The target is large ribosomal subunit protein uL5.

Target sequence: MNPMEEVIIDKVVVNIGVGQAGDRLTKAAKVLEMLTGHKATNTLAKKSIRDFNIRKRLPIGVKVTLRKKDAMEFLQKAFYVKDYKITDYSFDKHGNAYFGISDYTDFKGMKYDPDIGIFGMDVAIVFRRRGGYRIERRRIGSKTIPNSIRVRKEEAQDFLQKNFKVTVVR

Starting minibinder sequence: GKSAEELAREALASGEYSLADIARMLYENIDADDALEFLDRAAGDPRIKEIGRAYMMVLLVEEQ

Predicted starting complex, target first:
Amino acid sequence: MNPMEEVIIDKVVVNIGVGQAGDRLTKAAKVLEMLTGHKATNTLAKKSIRDFNIRKRLPIGVKVTLRKKDAMEFLQKAFYVKDYKITDYSFDKHGNAYFGISDYTDFKGMKYDPDIGIFGMDVAIVFRRRGGYRIERRRIGSKTIPNSIRVRKEEAQDFLQKNFKVTVVR
Amino acid sequence: GKSAEELAREALASGEYSLADIARMLYENIDADDALEFLDRAAGDPRIKEIGRAYMMVLLVEEQ
């Protein structure tokens, strides 16, 4: 196998959608920081103040983007919550996978805190190849991306099966 | 063109697309307000709920 064609995780994005600013948004950020060890960033909060209609496009929430070791460690914990199962319909043909966790208290070591309340979250796994570089101009004119650059659905599934012992279910 | 509902239901009926693919198709082809209205209105259907989950994450992934 060419080492530069090896599939790796580019990033894991974890988001808690809240729908409005305020105390609940702050608590959602705290949950993400507790789970990941990274400071969460807001989604859409500042733009919503200027244009009322923009609030309807994306829910106000908080997110963390995880890479490398941090992404792998979070996924191990998240798959434990999912009983090491991920559905086939969660993968798109761009090589990304998406799933949800209904309750942060299902994570090992997390306890319900009535001052925080209950939050679910959504997880995106973005794959890439070790040698494939994104970068500004991934497509120019009629240029076709070589097969060795695009991560296929089946390769993403194989990666998760090998590294996390998950089962892909229908 | 097609409405969000027409696109999603035709894609589901075809059997050719994963739920995540349909979310990306909505992102690429449908105005975000229209897509979100449909996804919220029809979220009683577990398949649409999952498409909505994926749609939100497509928005966040593409932001970066």

All structures and binding outcomes described here are computed predictions, and none has been measured in an experiment.

The first variant combines the binder substitutions R24->E and D33->E, and predicted affinity falls steeply. In the starting design, R24 on helix 2 forms a salt bridge with target D92, lies against H94 and hydrogen-bonds to Y98, whereas D33 on helix 3 only grazes target K56. The variant cannot be placed reliably on the target. Repulsion between E24 and target D92 is a plausible cause, although this pair alone cannot establish it. The starting sequence remains the working design.

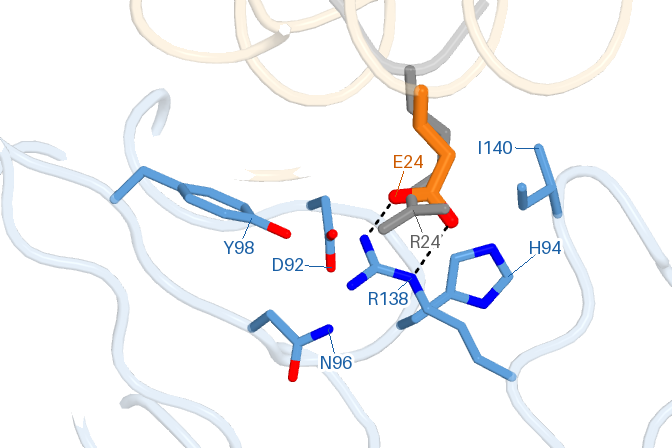
Binder R24->E is shown near target D92, H94 and Y98, with the old side chain gray, the new one orange and target residues blue. Here and below, any dashes link polar atoms that lie close in one sampled model; the text counts only contacts that most of the models share.

With D33->E alone, the ranking is essentially unchanged. The longer acid stays at the margin of the interface, brushing target I54 and R57 instead of K56, and is not retained. Its neutrality points to R24->E as the source of the preceding loss.

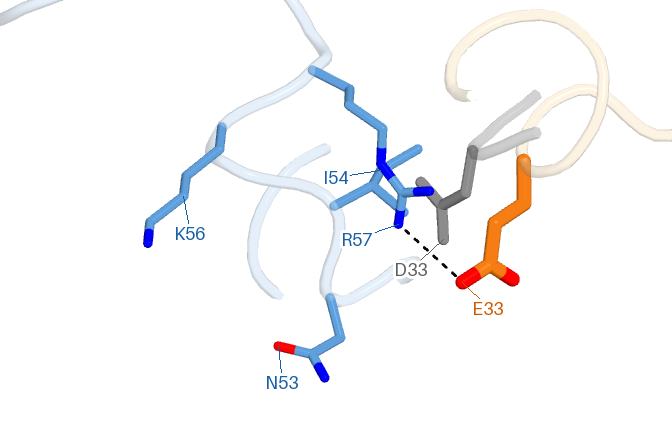
Binder D33->E is shown with target I54, K56 and R57.

The L60->H variant is predicted to bind worse and is set aside. L60, on binder helix 4, rests against target N15 and T43, while the histidine variant has no dependable placement. A flat, polar ring probably fits this patch of strand less well than a branched aliphatic side chain.

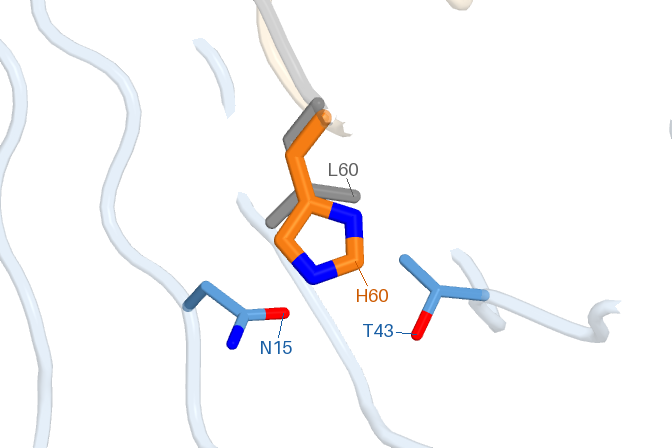
Binder L60->H appears beside target N15 and T43.

Together, L19->V and A54->S leave predicted affinity about level. On binder helix 2, V19 still touches target Y89 but lacks the backbone hydrogen bond that L19 makes to it. On helix 4, S54 gives up the alanine's contact with target Y98. Binder V61 meanwhile gains a backbone hydrogen bond to target K11, which may offset these losses. Neither substitution is carried forward.

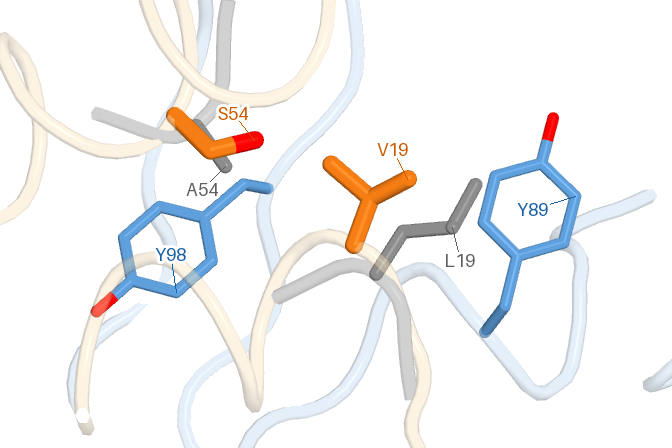
Binder L19->V and A54->S are drawn with target Y89 and Y98.

M57->R ranks far lower than the working design. M57 extends from binder helix 4 across the target's strands, contacting V13, N15, Y98, D122, V123 and A124. With arginine, no credible binding mode emerges. Although target D122 could offer a charge partner, the cost of burying a guanidinium group in this partly nonpolar site likely outweighs that attraction.

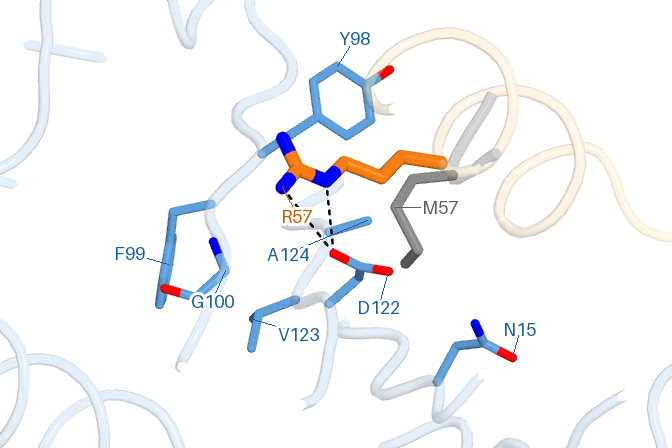
Binder M57->R is shown among target N15, Y98, D122 and A124.

R24->F causes the modelled interface to deteriorate severely, leaving the binder's position uncertain. Phenylalanine could in principle lie against target H94, but it can supply neither the salt bridge to D92 nor the hydrogen bond to Y98. Bulk alone appears insufficient here, and R24 stays.

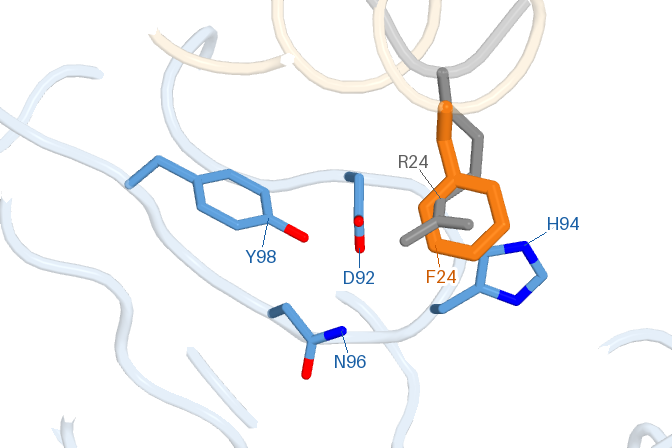
Binder R24->F is drawn with target D92, H94 and Y98.

The variant carrying A20->M and V61->L is inferior by the score and is dropped. Binder A20 nestles among target S90, F91, D92 and Y98, its backbone hydrogen-bonded to that of Y89, and binder V61 meets target V126. Both replacements are larger, so crowding is a reasonable inference, particularly around the alanine. The new complex is too uncertain to show this, however, and neither substitution is tested alone.

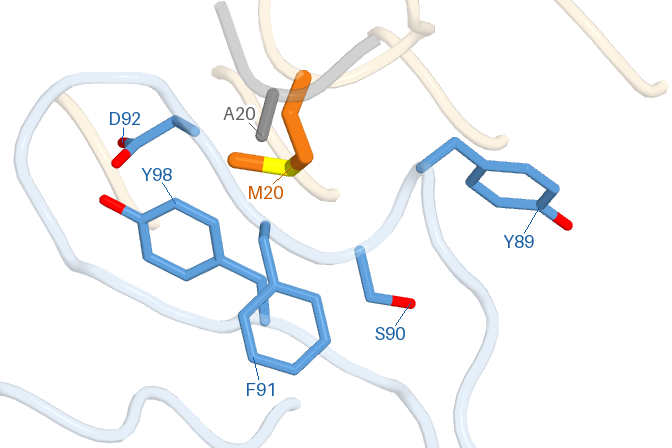
Binder A20->M is shown with target Y89, S90, F91, D92 and Y98.

With R24->D, predicted affinity falls sharply, and the binder has no well-defined orientation. Aspartate is much shorter than arginine and brings a negative charge to the position facing target D92. Lost reach and charge repulsion probably both contribute, and the working design is unchanged.

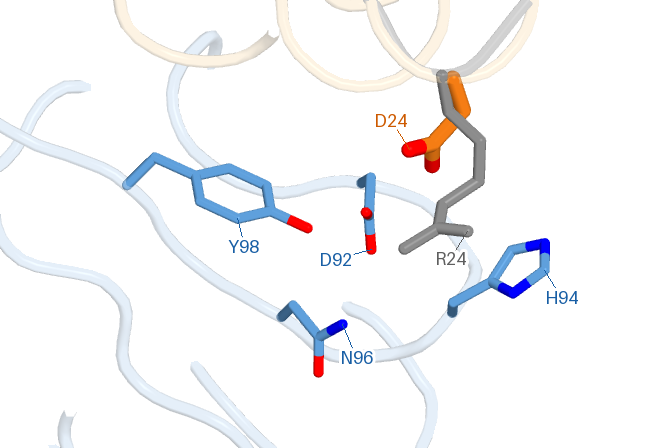
Binder R24->D is overlaid on the working design's pose near target D92, H94 and Y98.

S18->T ranks higher and enters the working design. In the loop before binder helix 2, serine and threonine both contact target Y89 and hydrogen-bond to the backbone of F91, so these contacts do not explain the gain. Threonine keeps the hydroxyl, and its added methyl group may steady the loop or fill space more closely.

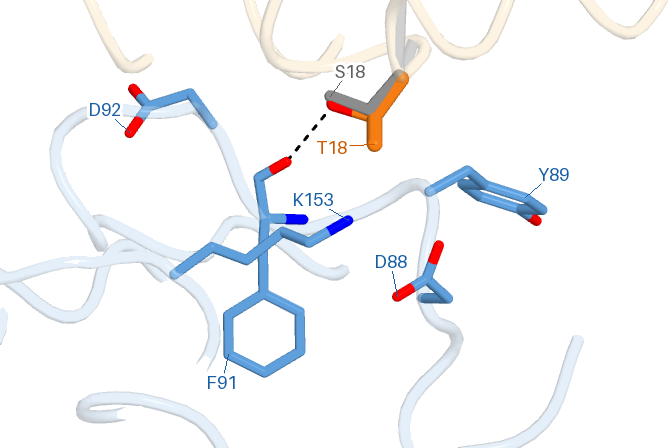
Binder S18->T appears with target D88, Y89 and F91.

On this background, R24->N is predicted to bind far worse and is rejected. The arginine now hydrogen-bonds to both H94 and Y98 of the target while pairing with D92, and the asparagine variant yields no trustworthy complex. Since a neutral amide fares badly, as do the acids and phenylalanine, the common explanation is probably the loss of a long, positively charged hydrogen-bond donor.

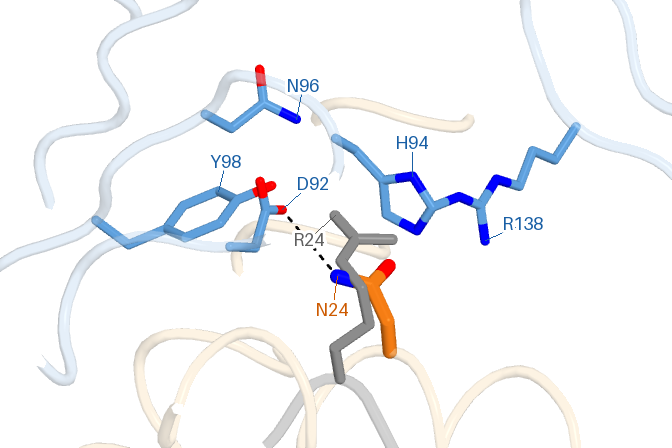
Binder R24->N is shown beside target D92, H94 and Y98.

The M57->H variant is greatly inferior by the score, so methionine is kept. Its broad contact with the target, from V13 and N15 across to Y98 and A124, gives way to an unresolved arrangement. Histidine is usually uncharged, which suggests that avoiding charge is not enough and that the site also favors a flexible, nonpolar chain.

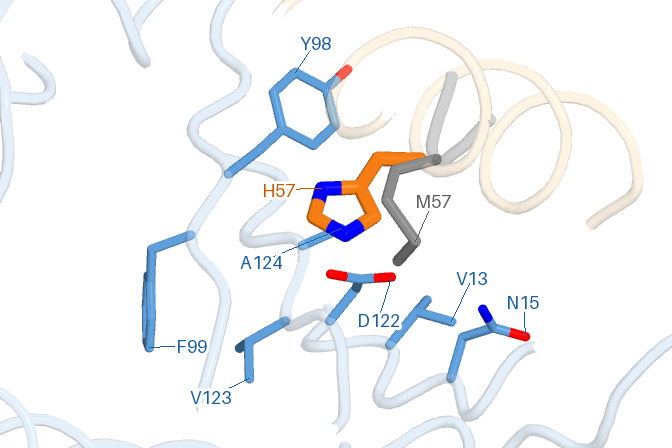
Binder M57->H is drawn among target V13, N15, Y98 and A124.

When M56->R and E63->N are introduced together on helix 4, predicted affinity rises substantially, and both join the working design. Beforehand, binder M56 contacts target P59 and binder E63 skims target L58. Neither new side chain keeps a persistent contact, but the binder shifts on the target, and its terminal Q64 gains a hydrogen bond to target K11. The benefit may come from this repositioning, and it cannot be assigned to either substitution alone.

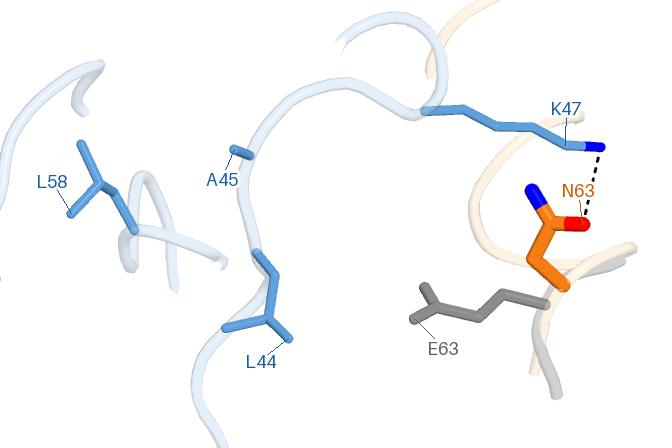
Binder E63->N is shown with target L44, A45, K47 and L58.

With R53->M, the modelled interface improves, and the substitution is retained. R53 on binder helix 4 lies against target F99, G100 and D122, forming a salt bridge with the last. Methionine forfeits that bridge and settles against target Y98, F99 and D122, while binder L60 gains contact with target L58. Nonpolar packing may be worth more here than an ion pair, whose partners must shed water to meet.

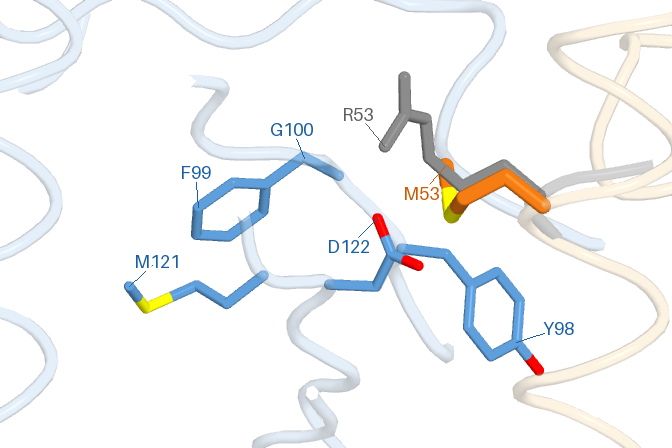
Binder R53->M appears beside target Y98, F99, G100 and D122.

M57->Y ranks far lower and is discarded. The methionine's contacts with target V13, N15, Y98 and D122 through A124 have no reliable counterpart in the variant. Tyrosine offers ample nonpolar surface, but its wide, rigid ring probably cannot follow the contour that a slender methionine fills.

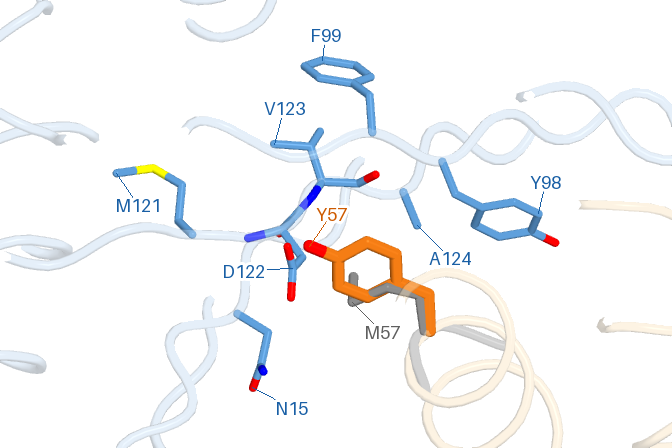
Binder M57->Y is superimposed on the working design's pose among target N15, Y98, D122 and A124.

Y27->A makes no appreciable difference to predicted binding. Neither residue at this helix 2 position engages the target consistently, which may be why removing the ring is tolerated. Binder V61 picks up a contact with target V13 without evident benefit, and the working design keeps Y27.

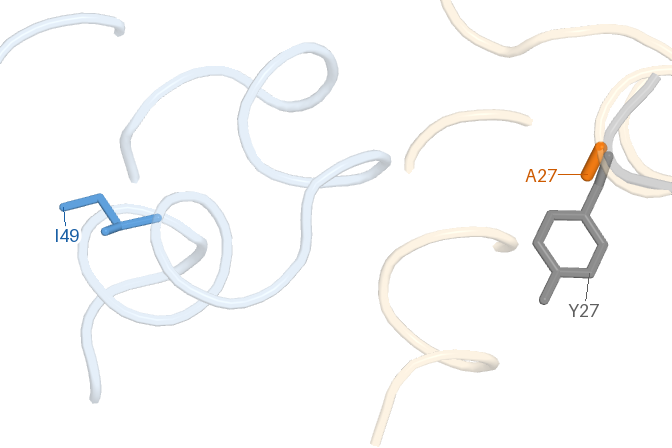
Binder Y27->A is drawn with target I49.

Combining T18->K with Q64->E gives a variant predicted to bind worse, and neither is adopted. Binder K18 still touches target Y89 and gains a salt bridge to D88, but it loses the hydrogen bond to the F91 backbone and approaches the like charge of target K153. Binder E64 exchanges the glutamine's hydrogen bond to target K11 for salt bridges with K11 and K63, and also touches and hydrogen-bonds to target T65. Elsewhere, binder L19 loses its backbone bond to target Y89, and binder L60 parts from target L58. Disruption around position 18 may outweigh the new ion pairs, although the two substitutions are not separated.

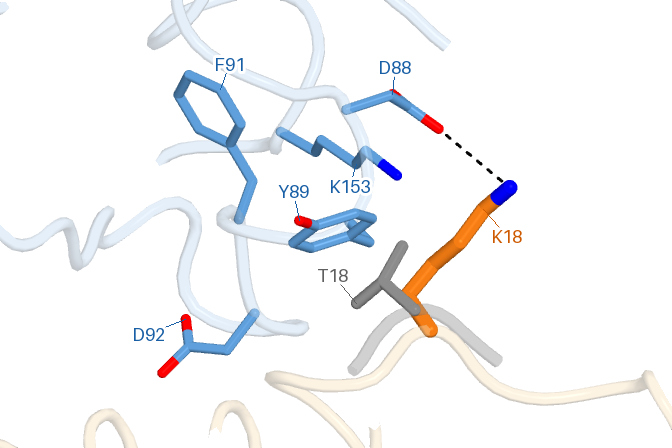
Binder T18->K is shown with target D88, Y89, F91 and K153.

With E28->F and M57->V, predicted affinity falls a long way, and the pair is not kept. E28 on binder helix 2 makes only glancing contact with target K93 and H94, whereas M57 is seated on the target's strands. The variant's placement is indeterminate. A short, branched valine failing to fill the methionine's site would agree with the other results at position 57, but a contribution from F28 cannot be excluded.

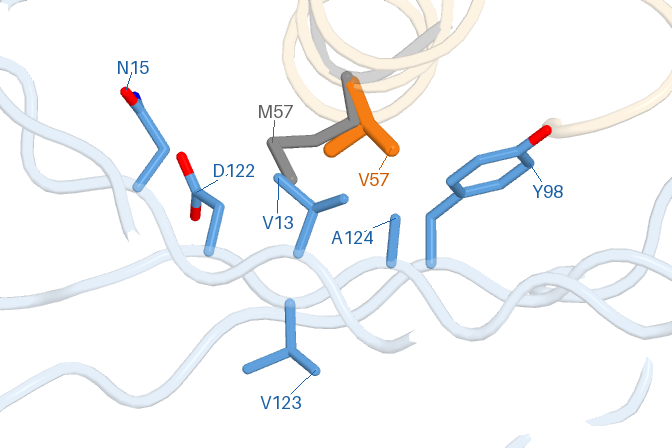
Binder M57->V is overlaid on the working design's pose with target V13, N15, Y98 and A124.

The best design overall carries S18->T, R53->M, M56->R and E63->N. It ranks far higher than the start, and its interface is predicted with confidence.

Final sequence: GKSAEELAREALASGEYTLADIARMLYENIDADDALEFLDRAAGDPRIKEIGMAYRMVLLVENQ

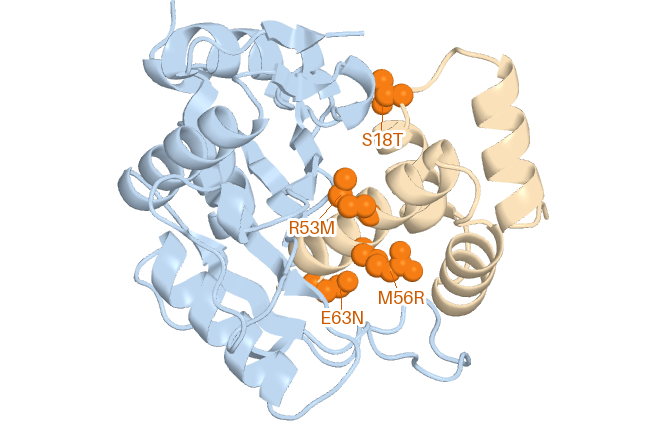
The whole final complex is shown with the target pale blue, the binder pale orange and side chains that differ from the start as orange spheres.

The predictions favor a binder that engages two adjoining regions of uL5. Along target Y89 to H94, recognition is largely polar. Binder T18 and D21 hydrogen-bond to the target backbone, the backbones of L19 and A20 bond to that of target Y89, and binder R24 links target D92, H94 and Y98. Threonine is preferred to serine at position 18, a small residue appears prudent at 20, and arginine far outranks the acidic, amide and aromatic alternatives tried at 24.

Across the target's strands, the predictions favor nonpolar side chains on binder helix 4: methionine at 57 above all, methionine over arginine at 53, and leucine over histidine at 60. Binder A54 and V58 add contact with target Y98, and binder V61 with target V126. R56 and N63 are favored as a pair despite lacking stable contacts, while peripheral positions 27 and 33 tolerate the substitutions tried. For predicted affinity, the things to avoid are losing R24, placing charged or ring-bearing side chains (and probably short ones) at 57, and assuming that extra salt bridges will repay lost packing and backbone hydrogen bonds.